# Nanobody substitutions against a STAS domain-containing protein

Target, a STAS domain-containing protein from Amycolatopsis magusensis: MDATPPLLTVASRLLGDTVRLISVCGEVDVTTGPQLDSALAQAWTPPSPCALLVDLGNTTFFGSSGLRCLLTADHEARTHGATFGVCNPSRPALRALKAAALDGVFPLYTTTSAALAHHTP

Starting nanobody, numbered sequentially along the chain: QVQLVESGGGLVQAGGSLRLSCAASGITSSIFEMGWYRQAPGKERELVAGIYRALSVTYYADSVKGRFTISRDNAKNTVYLQMNSLKPEDTAVYYCAARVRGVPVPEYWGQGTQVTVSS

Backbone model:
Amino acid sequence: MDATPPLLTVASRLLGDTVRLISVCGEVDVTTGPQLDSALAQAWTPPSPCALLVDLGNTTFFGSSGLRCLLTADHEARTHGATFGVCNPSRPALRALKAAALDGVFPLYTTTSAALAHHTP
Amino acid sequence: QVQLVESGGGLVQAGGSLRLSCAASGITSSIFEMGWYRQAPGKERELVAGIYRALSVTYYADSVKGRFTISRDNAKNTVYLQMNSLKPEDTAVYYCAARVRGVPVPEYWGQGTQVTVSS
């Protein structure tokens, strides 16, 4: 049993070989940002998805390091011919996205189910 | 509603440098990302470099990393591509491109500027 939870947990799930869902839990800052970058980079491990979705619902802090990770992922999705979106942002994540004017750069969904409906053929 | 005009192309000897400029006009507040693509004769258009408006996140094709630098003048809606250590294989027409709100791929393209690198 782990008595001390990690600062950031990132889970990856491939749905129907078409959508990679990355679920982010905890704090995304300068210290944990590299962990998120690594998880997003690994999203293209075969079978390669046609869409990458990032669920930010369980983020408790989301700073500029997290925003940079998302922009890098948006670019990487295009290099793979895939779509990219962010869903279910927590209040901290939504605040950060809006403060940086990223809420119009890539699709932003209020729920994960809405994002999946748009990105699942 | 967005127009992109490239400048700065020309003929240069291998090992030389050039600086490309791309000025955006029209409804430029919708632009979130600008970039450079190039197309050599008989080849597909390929990504060279790009820059997001937010946080100035940049990216480069592997073939130009360390030699080319993209930058942006926030006040002028202009991006620059500094090209150093030019090689004959960099010879191409260079196109500026812009991505706008709600569109996942570049929607607007310039007319292109020729870069020729002689050996």

All structures and outcomes were computed predictions, and none was measured in a lab.

## Contacts around the target's helices

Round 1 changed the nanobody's Y to R at position 59 (CDR2) and R to V at position 99 (CDR3), and computed binding went down sharply. Y59 had rested against target H75, while R99 had formed a salt bridge with target D74 despite lying near the positive target R78. The variant could not be placed reliably, and neither substitution could be blamed alone.

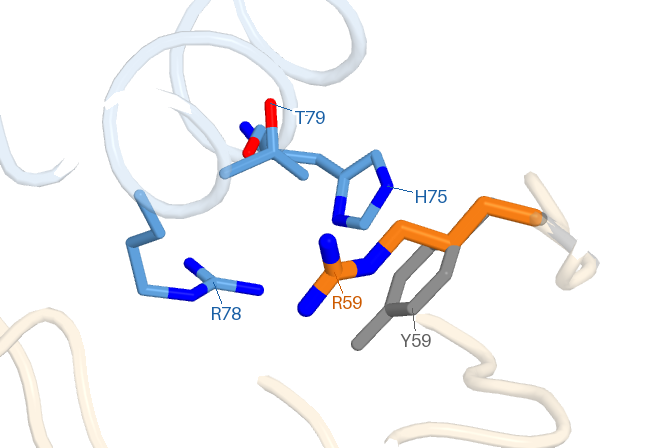
Y to R at position 59 near target H75, R78 and T79, overlaid on the earlier pose, with the old side chain gray, the new one orange and target residues blue. Throughout, dashed lines are the polar contacts of just the one model drawn; the text follows the consensus of the predictions, so the two can differ.

Round 2 combined F to N at position 32 (CDR1) with Y to I at position 52 (CDR2), and ranked far worse. F32 had touched target V105. Y52 had lain against target L71 and H75, hydrogen bonding to their backbones and to target D74 and R78. Both aromatic rings were gone, and no dependable complex emerged.

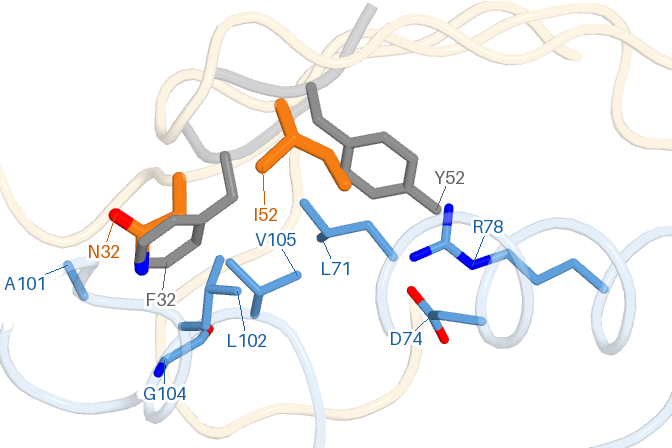
F to N at position 32 and Y to I at position 52, with target L71, D74, R78 and V105.

With A to P at position 54 and L to I at position 55, both in CDR2, round 3 gave a much poorer predicted binder. A54 had contacted target L102. L55 had nestled against target S64, L67 and R68, its backbone hydrogen bonding to R68. Proline and a β-branched residue might both constrain this loop, but the pose was too uncertain to tell.

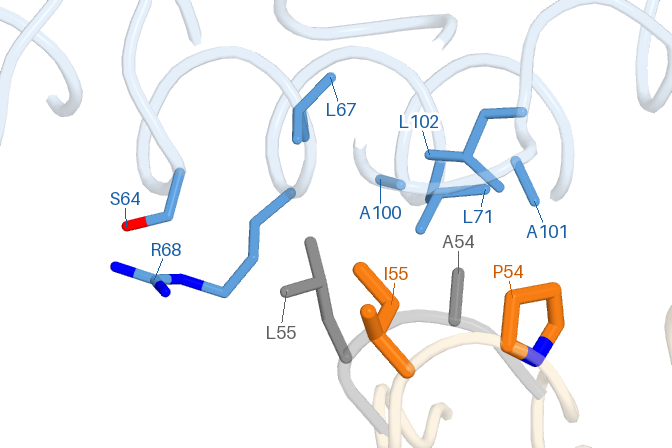
A to P at position 54 and L to I at position 55, with target S64, L67, R68 and L102.

Round 4 tried Y to D at position 52 alone, and the variant was expected to be a far weaker binder. No trustworthy pose was found. Aspartate probably lacked the reach and ring surface that let tyrosine cover target L71 and H75 while bonding to target D74 and R78.

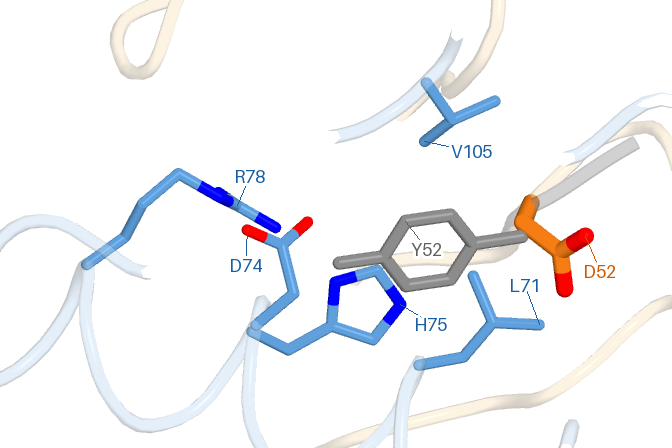
Y to D at position 52, with target L71, D74, H75 and R78.

In round 5, L to V at position 55 and Y to S at position 59 sent computed binding steeply down. Both side chains shrank, plausibly leaving less to cover target L67, R68 and H75, though the model settled on no clear arrangement. The starting design remained the current lead.

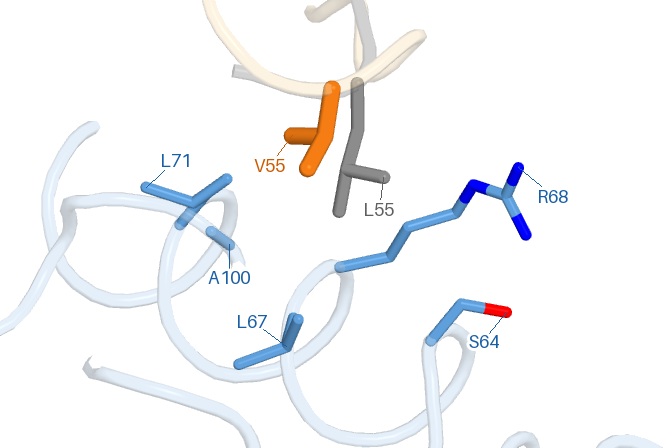
L to V at position 55, with target S64, L67, R68 and L71.

## CDR3 and CDR1 near the target's loop

Round 6 changed P to L at position 106 in CDR3, which ranked better and became the current lead. Neither residue made lasting contact with the target, but nanobody R101 gained a hydrogen bond to the backbone of target A101. Removing proline may have let CDR3 settle differently.

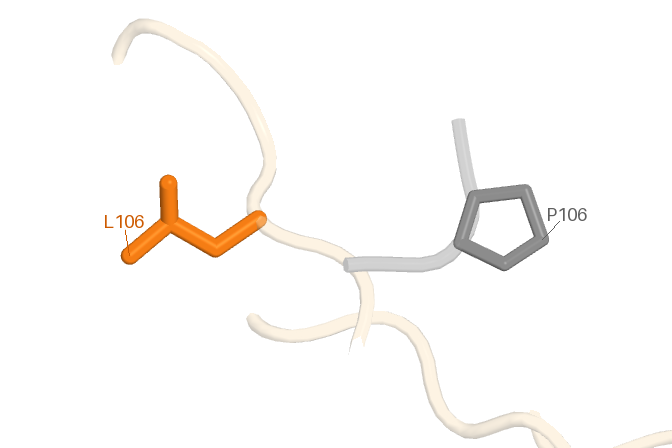
P to L at position 106, with the old binder overlaid on the new pose and no target residue close enough to draw.

After F to Y at position 32 in round 7, computed binding was about the same, and the substitution was not kept. Either ring lay against target V105, suggesting room for the hydroxyl. Nanobody Y52 also reached that valine, while L55 lost target S64 and R101 lost its bond to target A101.

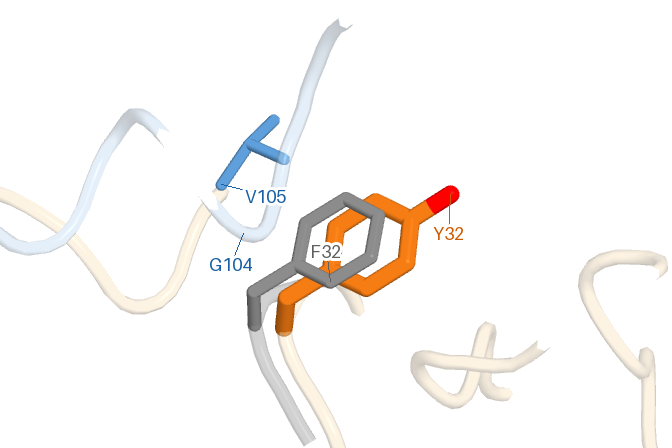
F to Y at position 32, with target G104 and V105.

Round 8, G to L at position 102 in CDR3, ranked level with the current lead, which stayed in place. Glycine had only grazed target G104, and leucine found no stable partner, so its hydrophobic bulk apparently went unused. Nanobody Y52 again picked up target V105.

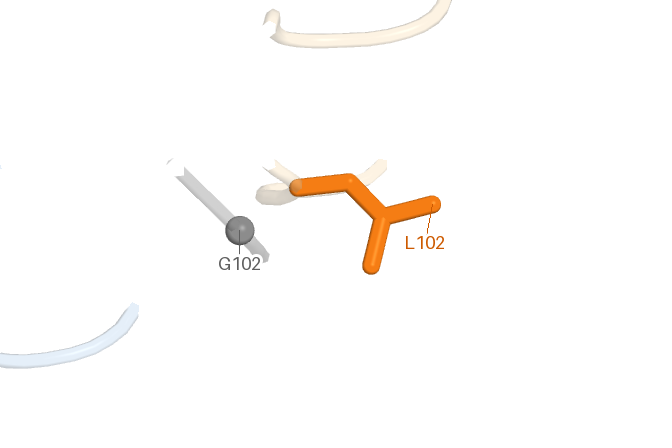
G to L at position 102, with no target residue close enough to draw.

## Side chains facing the helices and the loop

Round 9 introduced L to Q at position 55, giving a much poorer predicted binder. Its position on the target was unresolved. Leucine had lain against target S64, L67 and R68, a patch that probably suited its branched hydrocarbon better than a polar amide.

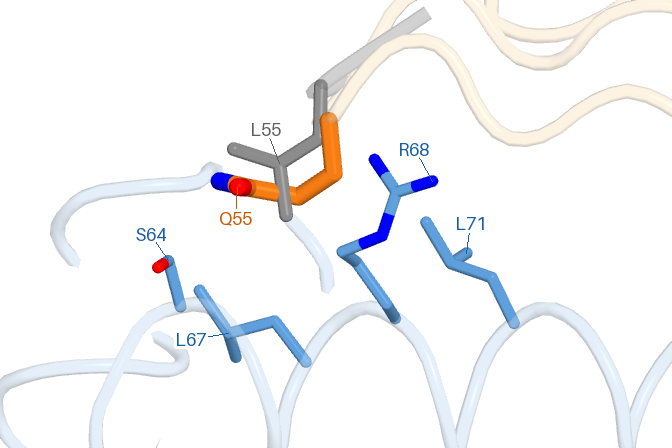
L to Q at position 55, with target S64, L67, R68 and L71.

With R to N at position 101 in CDR3, the round 10 variant was expected to be a weaker binder. Asparagine still touched target G104 but lacked arginine's hydrogen bond to the target A101 backbone, presumably being too short. Elsewhere, nanobody A54 gained contact with target L102, and R99 lost contact with target R78.

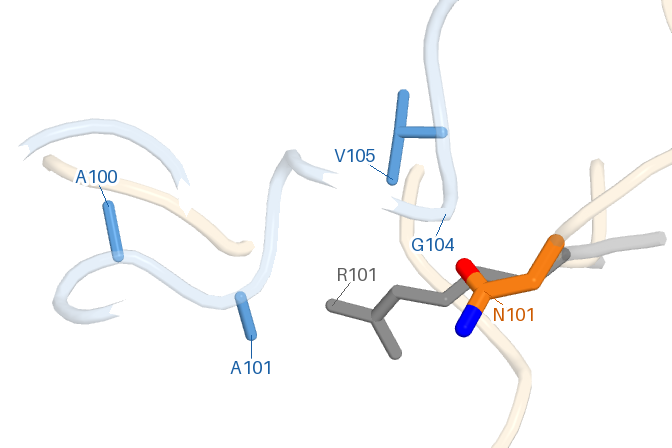
R to N at position 101, with target A100, A101, G104 and V105.

Round 11 paired Y to E at position 52 with Y to K at position 59, and ranked far worse. Both tyrosines had lain against target H75, and Y52 had also bonded to target D74 and R78. Flexible charged chains seemed poor stand-ins for the rings, although no convincing pose was available to separate their effects.

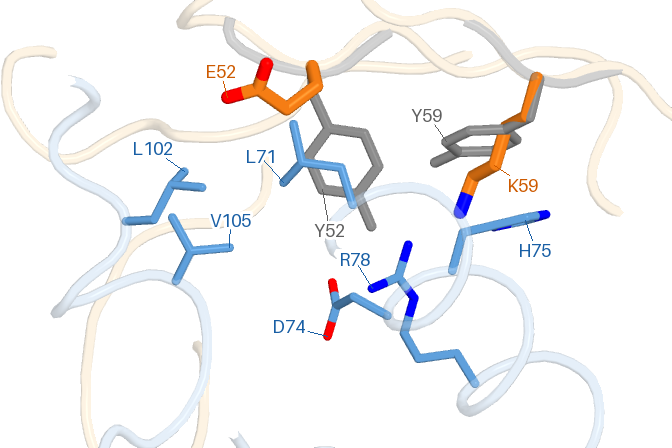
Y to E at position 52 and Y to K at position 59, overlaid on the earlier pose near target L71, D74, H75 and R78.

Computed binding fell heavily in round 12, which tested Y to L at position 59 alone. The model could not seat this variant with confidence. Hydrophobicity was apparently not enough, and target H75 may have needed the broad face of a ring beside it.

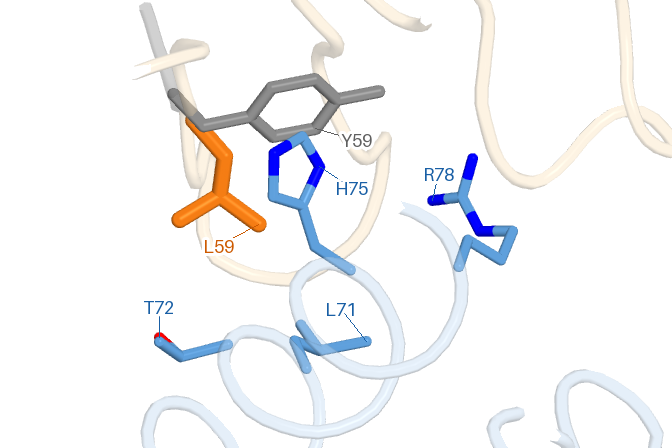
Y to L at position 59, with target L71, T72, H75 and R78.

## The CDR3 loop

Round 13 changed V to I at position 105 in CDR3, and this better predicted binder became the current lead. Both side chains merely brushed target G104 and V105, so the contacts did not explain the gain.

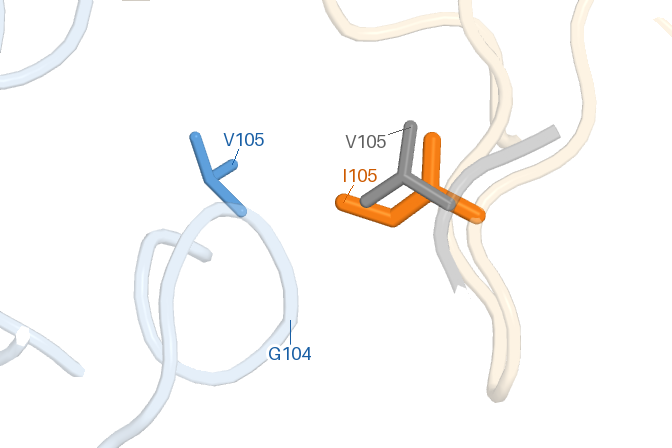
V to I at nanobody position 105, with target G104 and V105.

In round 14, V to T at position 100 and V to P at position 103 raised computed binding, and both were carried forward. Neither position held a persistent target contact before or after, but nanobody G102 gained a backbone-to-backbone hydrogen bond with target G104. The pair may have shaped CDR3 to meet the target's loop, though their separate contributions were unknown.

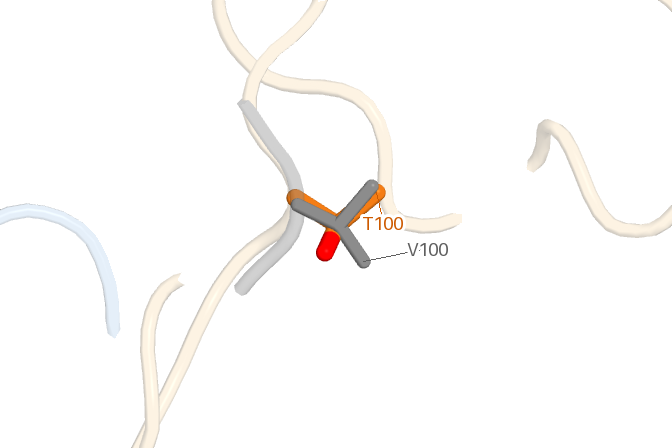
V to T at position 100, with no target residue close enough to draw.

Round 15 tried I to L at position 105, which ranked far worse. Leucine lost the faint contact with target G104 and kept the one with target V105, which nanobody R101 now also touched. These small shifts hardly explained so large a drop. Valine and isoleucine both branch at the β-carbon, so leucine may have supported the loop's shape less well.

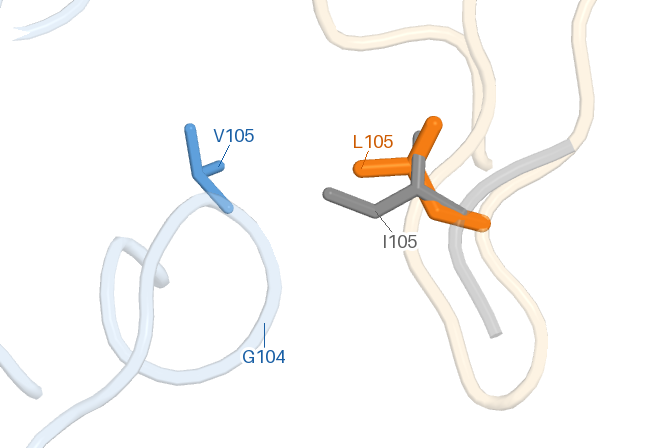
I to L at nanobody position 105, with target G104 and V105.

## CDR2 along the helical face

Round 16 combined A to I at position 54 with Y to S at position 59, and the variant was expected to be a much weaker binder. Like alanine, isoleucine only skimmed target L71, A100 and L102. Serine kept contact with target H75 and added a hydrogen bond to it. Nanobody framework residues Y37 and L47 gained a hydrogen bond to target R78 and contact with target H75, respectively. Nanobody R99 regained its salt bridge to target D74, while L55 lost target S64. The added contacts left the decline unexplained, though losing the Y59 ring would fit round 12.

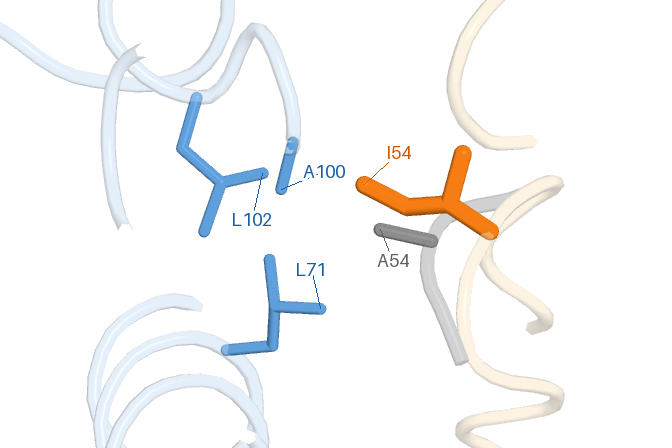
A to I at position 54, with target L71, A100 and L102.

Round 17 applied L to Q at position 55 to the current lead, and computed binding went far down. Again there was no credible pose, suggesting that the revised CDR3 could not compensate for losing leucine against target S64, L67 and R68.

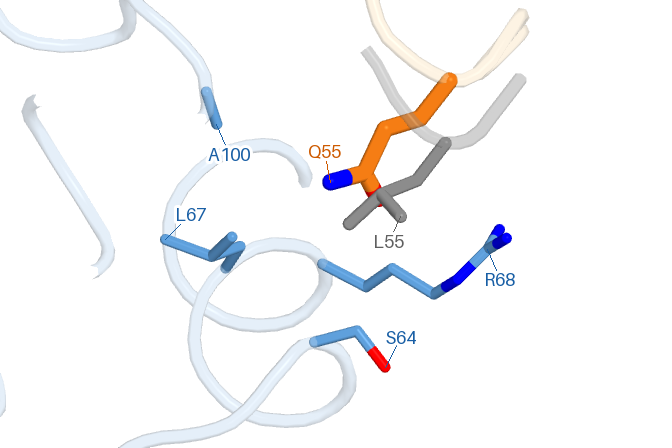
L to Q at position 55, with target S64, L67, R68 and A100.

## The whole interface

The best design came from round 14 and ranked far better than the start, with a confidently predicted interface. Its substitutions, all in CDR3, were T100, P103, I105 and L106.

Final nanobody: QVQLVESGGGLVQAGGSLRLSCAASGITSSIFEMGWYRQAPGKERELVAGIYRALSVTYYADSVKGRFTISRDNAKNTVYLQMNSLKPEDTAVYYCAARTRGPPILEYWGQGTQVTVSS

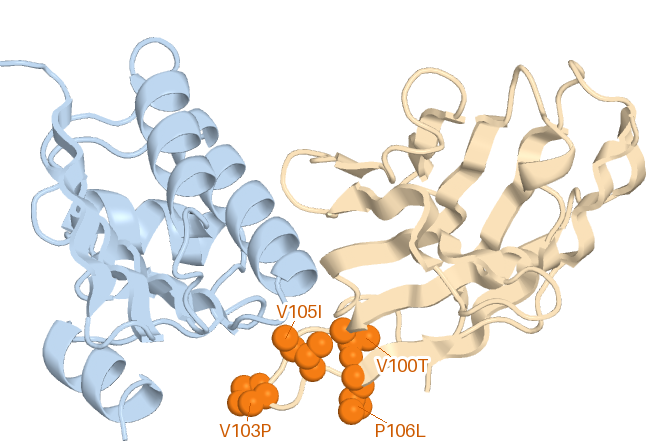
The final complex, with the target pale blue, the nanobody pale orange and side chains that differ from the start as orange spheres.

On the target's helices, the predictions favored keeping CDR2 intact: tyrosine at 52 for ring contact and hydrogen bonds around target L71, D74, H75 and R78, leucine at 55 against target S64, L67 and R68, and tyrosine at 59 beside target H75. Every variant that replaced any of them, whether with a charged, polar or aliphatic residue, ranked far worse. Nanobody V57 against target R68 and L71, and E33 in a salt bridge with target R78, completed this face but were never varied.

At the target's loop, the predictions favored an aromatic ring at nanobody position 32 against target V105, and arginine over asparagine at nanobody position 101 against target A101 and G104. They also favored isoleucine at nanobody position 105, where leucine was the choice to avoid. The predicted gains came from CDR3 positions with little or no target contact, suggesting that this target rewarded a well-shaped loop alongside an undisturbed CDR2.